Biochemist: The target is the CBM20 domain of the putative glycerophosphocholine phosphodiesterase GPCPD1 homolog 1 from Caenorhabditis elegans.

Target sequence: MDQDYKAHFKVFCSEVREWEKIHVVGSLPVLGEWNPRKSFPLTKSTDEENTFHAIVSVPSSIKEFNFRYIRVMYLDPSENNTSEPIMVLSKWETFNNARTCLIGVESQDGVARKNITDQFGS

Starting nanobody, numbered sequentially along the chain: EVQLVESGGGVVQPGGSLRLSCAASGFTISNLYVYWYRQAAGIERELIASIEEGDEIAYVKSVKGRFTISRDNSENTMYLQMNSLRAEDTGLYYCATIELDRRPGIAVYHWGQGTLVTVSS

A model of the two together, with the target as the first chain:
């Protein structure tokens, strides 16, 4: 039984290229502790154009966490023709402060949930 | 003053070679992520080569095997060696660095002004 919150990320990005993916990186271990290589992938919505989403479990002890969205690409490593592509940064959100999620518990049938809706770069 | 300055662009025939340089002043590139981007007319800048964490180097398929990204920390300069140039390589080439301050989650970008490469007979 999972006692965590479910953080529902939803981000709009019309600038994402067909060869790019959207990830979320942030202060939590599940968000990679700001290491882009450990960021959490978002999935492109089938229902809404240029919209990406993910559901991330957050420990109930966490009251606040910080995050940003990033665009990533998968490139070929220079030395090894048999290696899988590696993830590299394409674009990091550049406005001044990281986004903050303050966890106010919105219990619904015993499942805490937080909805986060953003636009990439703003 | 903090600057990245590209040089080495020019006109070259197909099959030719150029070496682009990107010199940094006012900051040190040795621990930063470093990149080359290319911009063809009417298109958004596109990443083509990278050096990231652990000096891991990667390329887009269209340049792998022909282009080599490198960094000389003693000269605070990054390079792009371009061989076997093709007409579709024509464009404005930008170097960039990203300084990540992981604790506050801030990325500081530095961009050059670009150097033009024209591949034509």
């Amino acid at each position: 039984m999972d006692q965590d919150y479910k953080a529902h990320f939803k981000v709009f990005c019309s600038e994402v290229r067909e060869w790019e993916k959207i990830h979320v990186v942030g202060s939590l271990p599940v968000l990679g502790e700001w290491n882009p290589r450990k960021s959490f992938p978002l999935t492109k919505s089938t229902d809404e154009e240029n919209t990406f989403h993910a559901i991330v479990s957050v420990p109930s002890s966490i009251k606040e966490f910080n995050f940003r969205y990033i665009r990533v690409m998968y490139l070929d490593p220079s030395e090894n023709n048999t290696s899988e592509p590696i993830m590299v940064l394409s674009k990091w959100e550049t406005f001044n402060n990281a986004r903050t999620c303050l966890i106010g518990v919105e219990s619904q049938d015993g499942v805490a949930r937080k909805n986060i809706t953003d636009q990439f770069g703003s | 003053e903090v600057q990245l300055v590209e040089s080495g662009g020019g006109v070259v025939q197909p099959g030719g070679s150029l070496r682009l340089s990107c010199a940094a002043s006012g900051f040190t590139i040795s621990n930063l992520y470093v990149y080359w981007y290319r911009q063809a007319a009417g298109i958004e800048r596109e990443l083509i080569a990278s050096i990231e964490e652990g000096d891991e180097i990667a390329y887009v398929k269209s340049v792998k095997g022909r282009f080599t990204i490198s960094r000389d920390n003693s000269e605070n300069t990054m390079y792009l060696q371009m061989n076997s140039l093709r007409a579709e390589d024509t464009g404005l080439y930008y170097c960039a660095t990203i300084e990540l301050d992981r604790r506050p989650g801030i990325a500081v970008y530095h961009w050059g002004q670009g150097t033009l490469v024209t591949v034509s007979s």

Binding has not been measured, and every structure and outcome here is a computed prediction.

What does Y33W, in the binder's CDR1, do?

Structural biologist: Predicted affinity is essentially unchanged, so the starting sequence remains the working design. Binder Tyr33 rests against target Leu89, whereas the larger tryptophan meets target Pro36, apparently an even trade of nonpolar contacts.

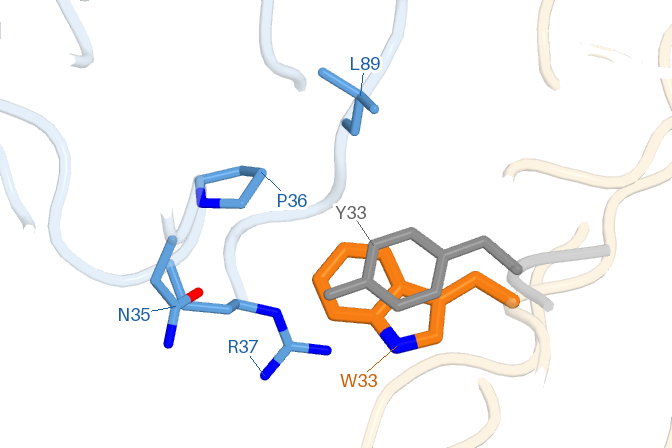
Y33W near target Asn35, Pro36, Arg37 and Leu89, with the old side chain gray, the new one orange and target residues blue. Each close-up shows one of several predicted models, with close polar atoms joined by dashes; the text counts only contacts that most of the models share.

Biochemist: What about I98L with G105Y, in CDR3?

Structural biologist: The variant scores below the working design. Either side chain at binder position 98 only grazes target Leu89. The new tyrosine lies against target Trp34 and keeps the backbone hydrogen bond to target Arg68. However, binder Glu52 loses its bonds to target Arg37 and Leu89, which may outweigh that gain.

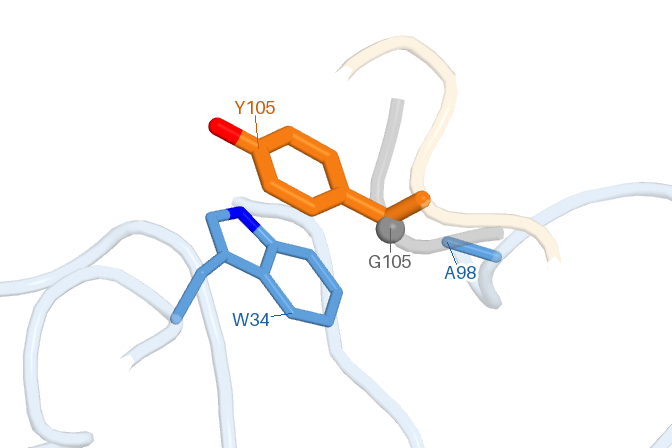
G105Y with target Trp34 and Ala98.

Biochemist: And E53G in CDR2 with R102Y in CDR3?

Structural biologist: The pair is computed to be strongly unfavorable. Originally, binder Arg102 contacts target Trp34 and Asn35, while binder Glu53 skims target Asn35 and Arg37. The variant cannot be placed reliably, so there are no new contacts to explain the drop.

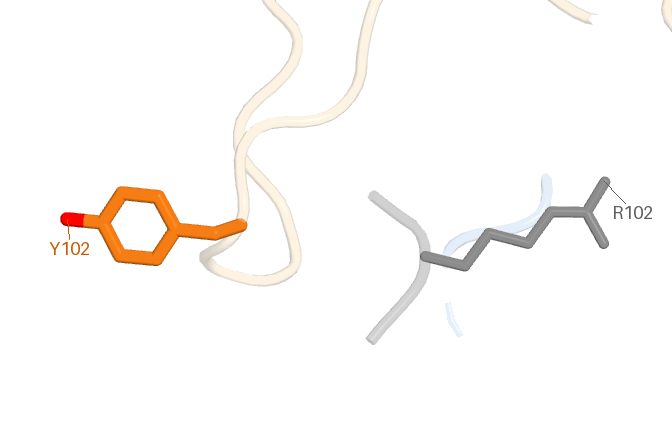
R102Y, with the old binder overlaid on the new pose.

Biochemist: How do E52N, R102L, P104R and Y109E fare together?

Structural biologist: They score about level with the working design and are not kept. Binder Asn52 lacks the glutamate's salt bridge to target Arg37, but binder Glu53 forms one instead. In CDR3, Glu109 exchanges the tyrosine's contacts with target Trp92 for a salt bridge to target Lys91. Gains and losses seem to cancel.

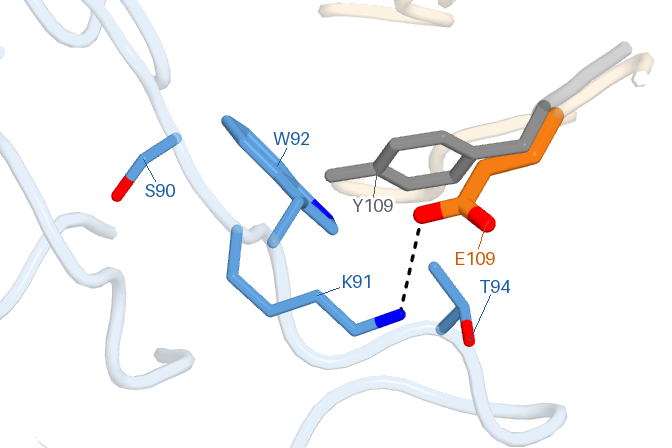
Y109E beside target Ser90, Lys91, Trp92 and Thr94.

Biochemist: What happens with E56Q, R103V, I106N and Y109L?

Structural biologist: The modelled interface deteriorates sharply, leaving no trustworthy arrangement. The changes remove the charge that pairs binder Glu56 with target Arg37, and the binder's Tyr109 ring that lies on target Trp92 and Thr94. Either could matter, but none of the four changes is isolated.

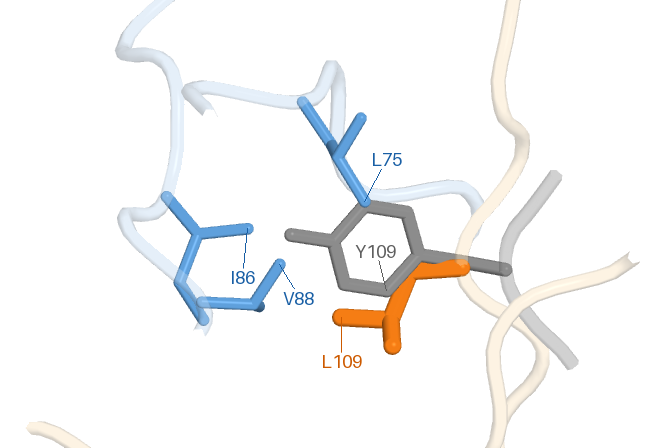
Y109L with target Leu75, Ile86 and Val88, the old binder overlaid on the new pose.

Biochemist: And S50I, E56D, Y59H and R102T?

Structural biologist: Predicted affinity is far lower, and the binder's placement becomes uncertain. In the working design's CDR2, Tyr59 pairs backbones with target Asp76, and Glu56 reaches target Arg37. A shorter aspartate might reach less well, though that is conjecture.

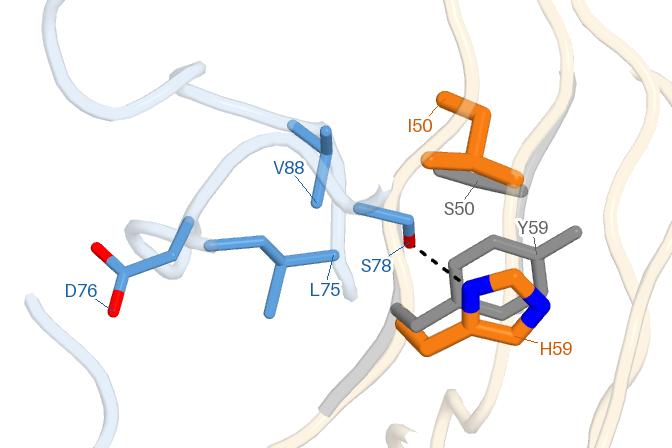
Y59H and S50I with target Leu75, Asp76, Ser78 and Val88.

Biochemist: What about Y33W, G54L, R102L and A107G?

Structural biologist: The modelled interface improves, and this becomes the working design. Binder Trp33 again meets target Pro36, Leu102 offers a nonpolar surface to target Trp34, and Leu54 finds no consistent partner. Binder Gly107 eases away from target Trp92 while binder Ile98 gains contact with it. Removing a methyl group may let CDR3 settle around that ring, but no single change can take the credit.

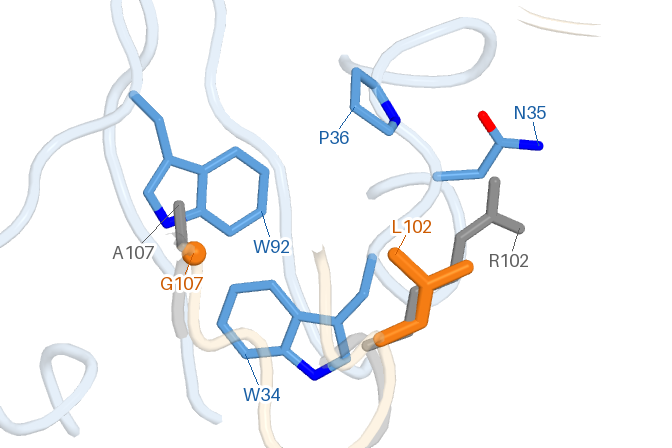
R102L and A107G with target Trp34, Asn35, Pro36 and Trp92.

Biochemist: How does I57H with Y59N do?

Structural biologist: It scores far below the working design, with no dependable pose. Binder Ile57 and Tyr59 form backbone hydrogen bonds with target Ser78 and Asp76, respectively. Such bonds need no particular side chain, so the original residues may help by holding this stretch of CDR2 in shape.

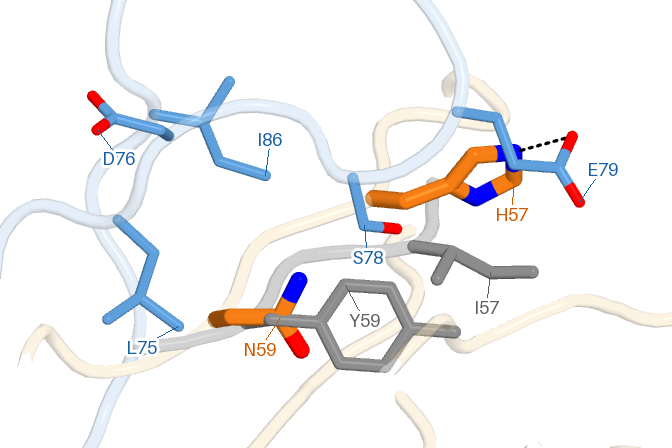
I57H and Y59N near target Leu75, Asp76, Ser78, Glu79 and Ile86.

Biochemist: And E52D, I57P, R103T and G107A?

Structural biologist: Predicted affinity is probably lower, so the working design stays. Binder Asp52 retains the salt bridge to target Arg37, and Ala107 regains contact with target Trp92. But the backbone bond from binder position 57 to target Ser78 disappears, plausibly because proline constrains the chain and has no amide hydrogen.

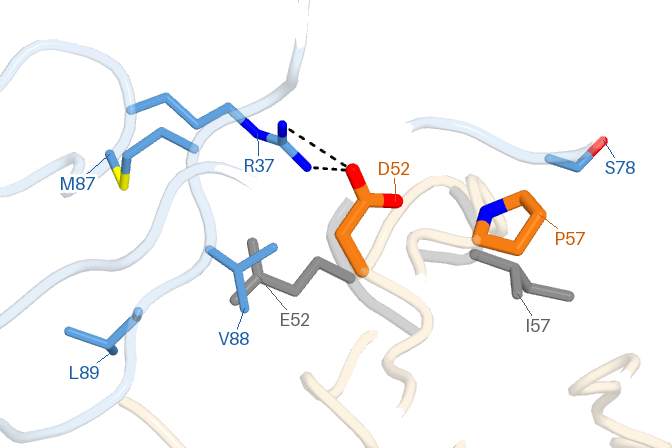
E52D and I57P with target Arg37, Ser78, Met87, Val88 and Leu89.

Biochemist: What does E52N with I57A give?

Structural biologist: That pair is computed to be unfavorable. Binder Asn52 gives up the salt bridge to target Arg37, and Ala57 loses the backbone bond to target Ser78. Since E52N also appears in a neutral variant, suspicion falls on losing the branched isoleucine, although the backgrounds differ.

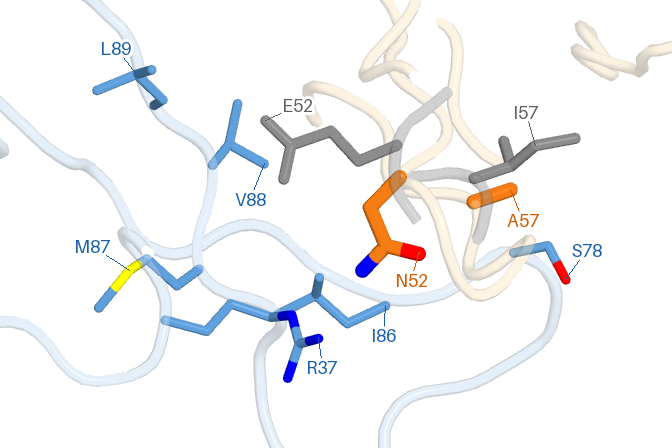
E52N and I57A with target Arg37, Ser78 and Ile86 through Leu89.

Biochemist: And W33I with I57Q?

Structural biologist: The modelled interface deteriorates. Binder Ile33 has no stable contact to replace the tryptophan's with target Pro36. Binder Gln57 preserves the backbone bond to target Ser78 but no longer nestles against that residue. Poorer packing at either site could be responsible.

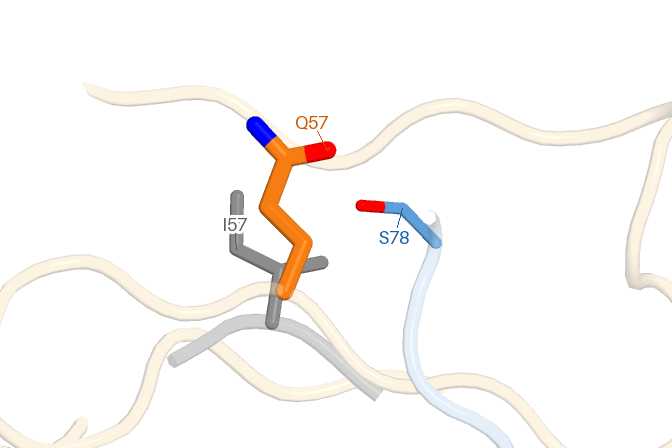
I57Q beside target Ser78.

Biochemist: What does G107L do alone?

Structural biologist: Predicted affinity is much lower. Where glycine only brushes target Trp92 and Thr94, leucine presses against target Arg68 and Trp92, and binder Tyr109 loses both its packing and its hydrogen bond with Trp92. The added bulk seems to displace a more useful neighbor.

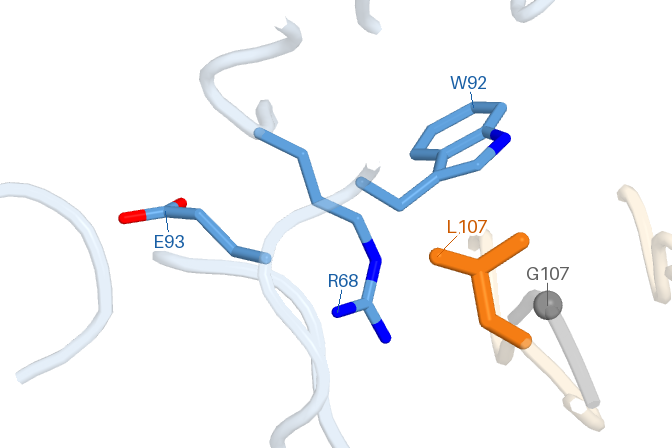
G107L with target Arg68, Trp92 and Glu93.

Biochemist: And P104Y alone?

Structural biologist: It scores above the working design and replaces it. Binder Tyr104, like the proline, only skims target Trp34, while binder Leu102 gains contact with target Asn35. Replacing proline may let CDR3 adjust, but the contacts explain little of the gain.

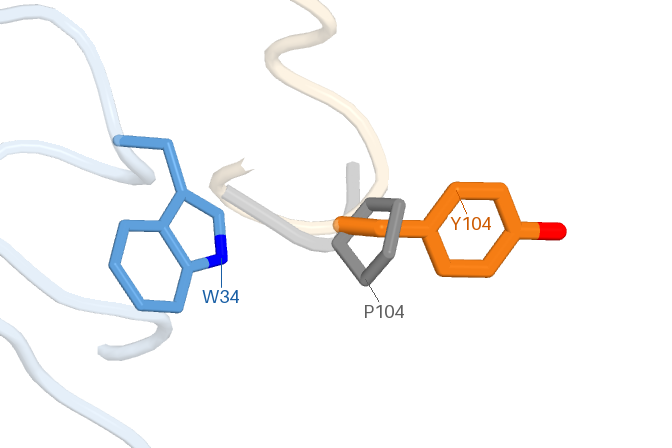
P104Y beside target Trp34.

Biochemist: How about L102Y with Y109R?

Structural biologist: This variant scores below the working design. Binder Tyr102 loses the leucine's close fit against target Trp34 and Asn35, and Arg109 keeps none of the tyrosine's hold on target Trp92 and Thr94. A positive charge may also be unwelcome near target Lys91.

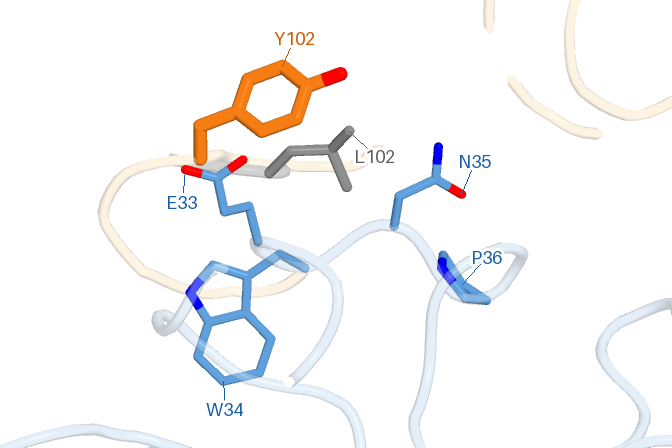
L102Y with target Glu33, Trp34, Asn35 and Pro36.

Biochemist: And E52S with Y109E?

Structural biologist: Predicted affinity is slightly higher, and both changes enter the working design. Binder Ser52 replaces a salt bridge to target Arg37 with a hydrogen bond, and its small size may make room for binder Trp33, which now reaches target Arg37 and Val88. Binder Glu109 trades contact with target Trp92 for a salt bridge to target Lys91. The two contributions cannot be separated.

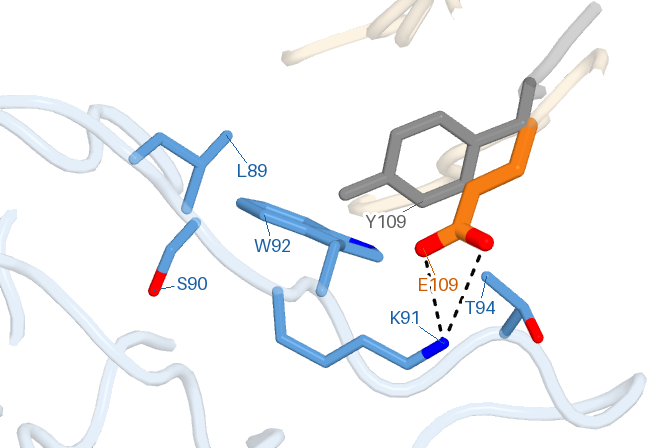
Y109E with target Leu89, Ser90, Lys91, Trp92 and Thr94.

Biochemist: What comes of E56W, L100V, Y104Q and G107L?

Structural biologist: The set is computed to be highly unfavorable, and no reliable complex emerges. It removes binder Glu56's charge beside target Arg37 and shortens binder Leu100, which sits against target Pro36, Leu89 and Trp92. G107L is already costly alone, making it a likely contributor.

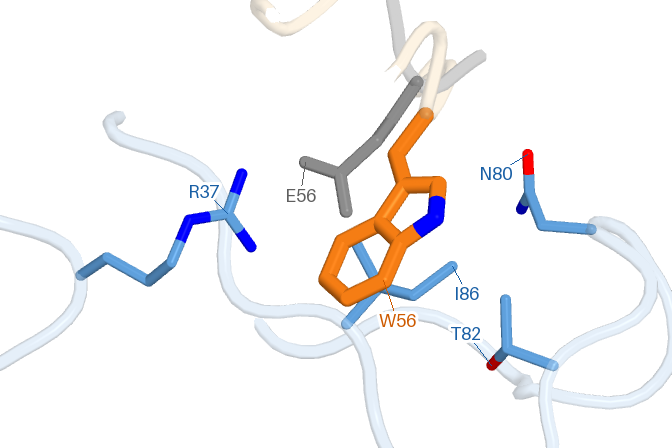
E56W with target Arg37, Asn80, Thr82 and Ile86.

Biochemist: And E56L with A58K?

Structural biologist: The modelled interface deteriorates greatly. Binder Leu56 cannot form the salt bridge to target Arg37. Binder Lys58 keeps the alanine's contact with target Leu75 and adds target Val88, but binder Ile57 loses its backbone bond to target Ser78. A long, charged side chain on that hydrophobic patch may push CDR2 out of place.

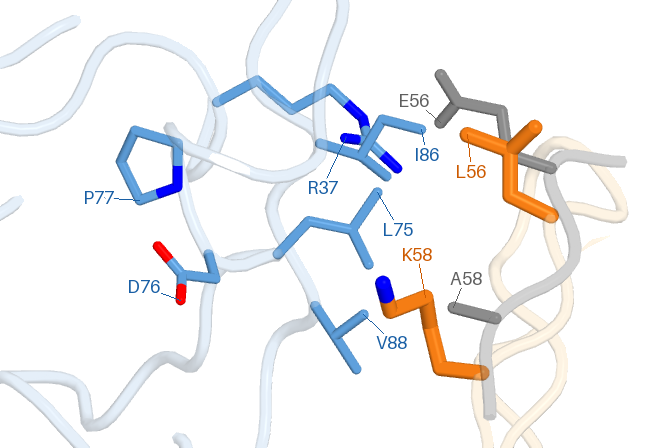
A58K and E56L with target Arg37, Leu75, Asp76, Pro77, Ile86 and Val88.

Biochemist: Which design comes out best overall?

Structural biologist: The one carrying Y33W, E52S, G54L, R102L, P104Y, A107G and Y109E. It scores far above the start, and its interface is predicted with confidence.

Its sequence: EVQLVESGGGVVQPGGSLRLSCAASGFTISNLWVYWYRQAAGIERELIASISELDEIAYVKSVKGRFTISRDNSENTMYLQMNSLRAEDTGLYYCATIELDLRYGIGVEHWGQGTLVTVSS

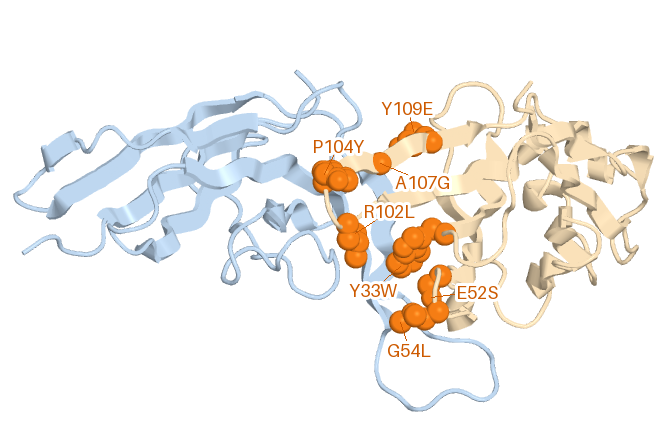
The whole final complex, with the target pale blue, the binder pale orange and side chains that differ from the start as orange spheres.

Biochemist: So what does this target want from a binder?

Structural biologist: The predictions favor surrounding target Arg37 with acidic and polar partners, here binder Glu53, Glu56 and Ser52, with Trp33 and Leu54 packed alongside. They favor keeping binder Ile57 and Tyr59 paired with the target backbone at Ser78 and Asp76, and a small Ala58 against target Leu75.

In CDR3, they favor aliphatic side chains at 98, 100 and 102 to cover target Trp34, Pro36, Leu89 and Trp92. Binder position 104 does better with tyrosine than proline, and 109 accepts either tyrosine against target Trp92 or glutamate against target Lys91.

The clearest thing to avoid is bulk at binder position 107. Every variant replacing binder Glu56, Ile57 or Tyr59 also appears to score lower, as do those with tyrosine at 102 or with leucine or arginine at 109, though that evidence comes entirely from combined changes.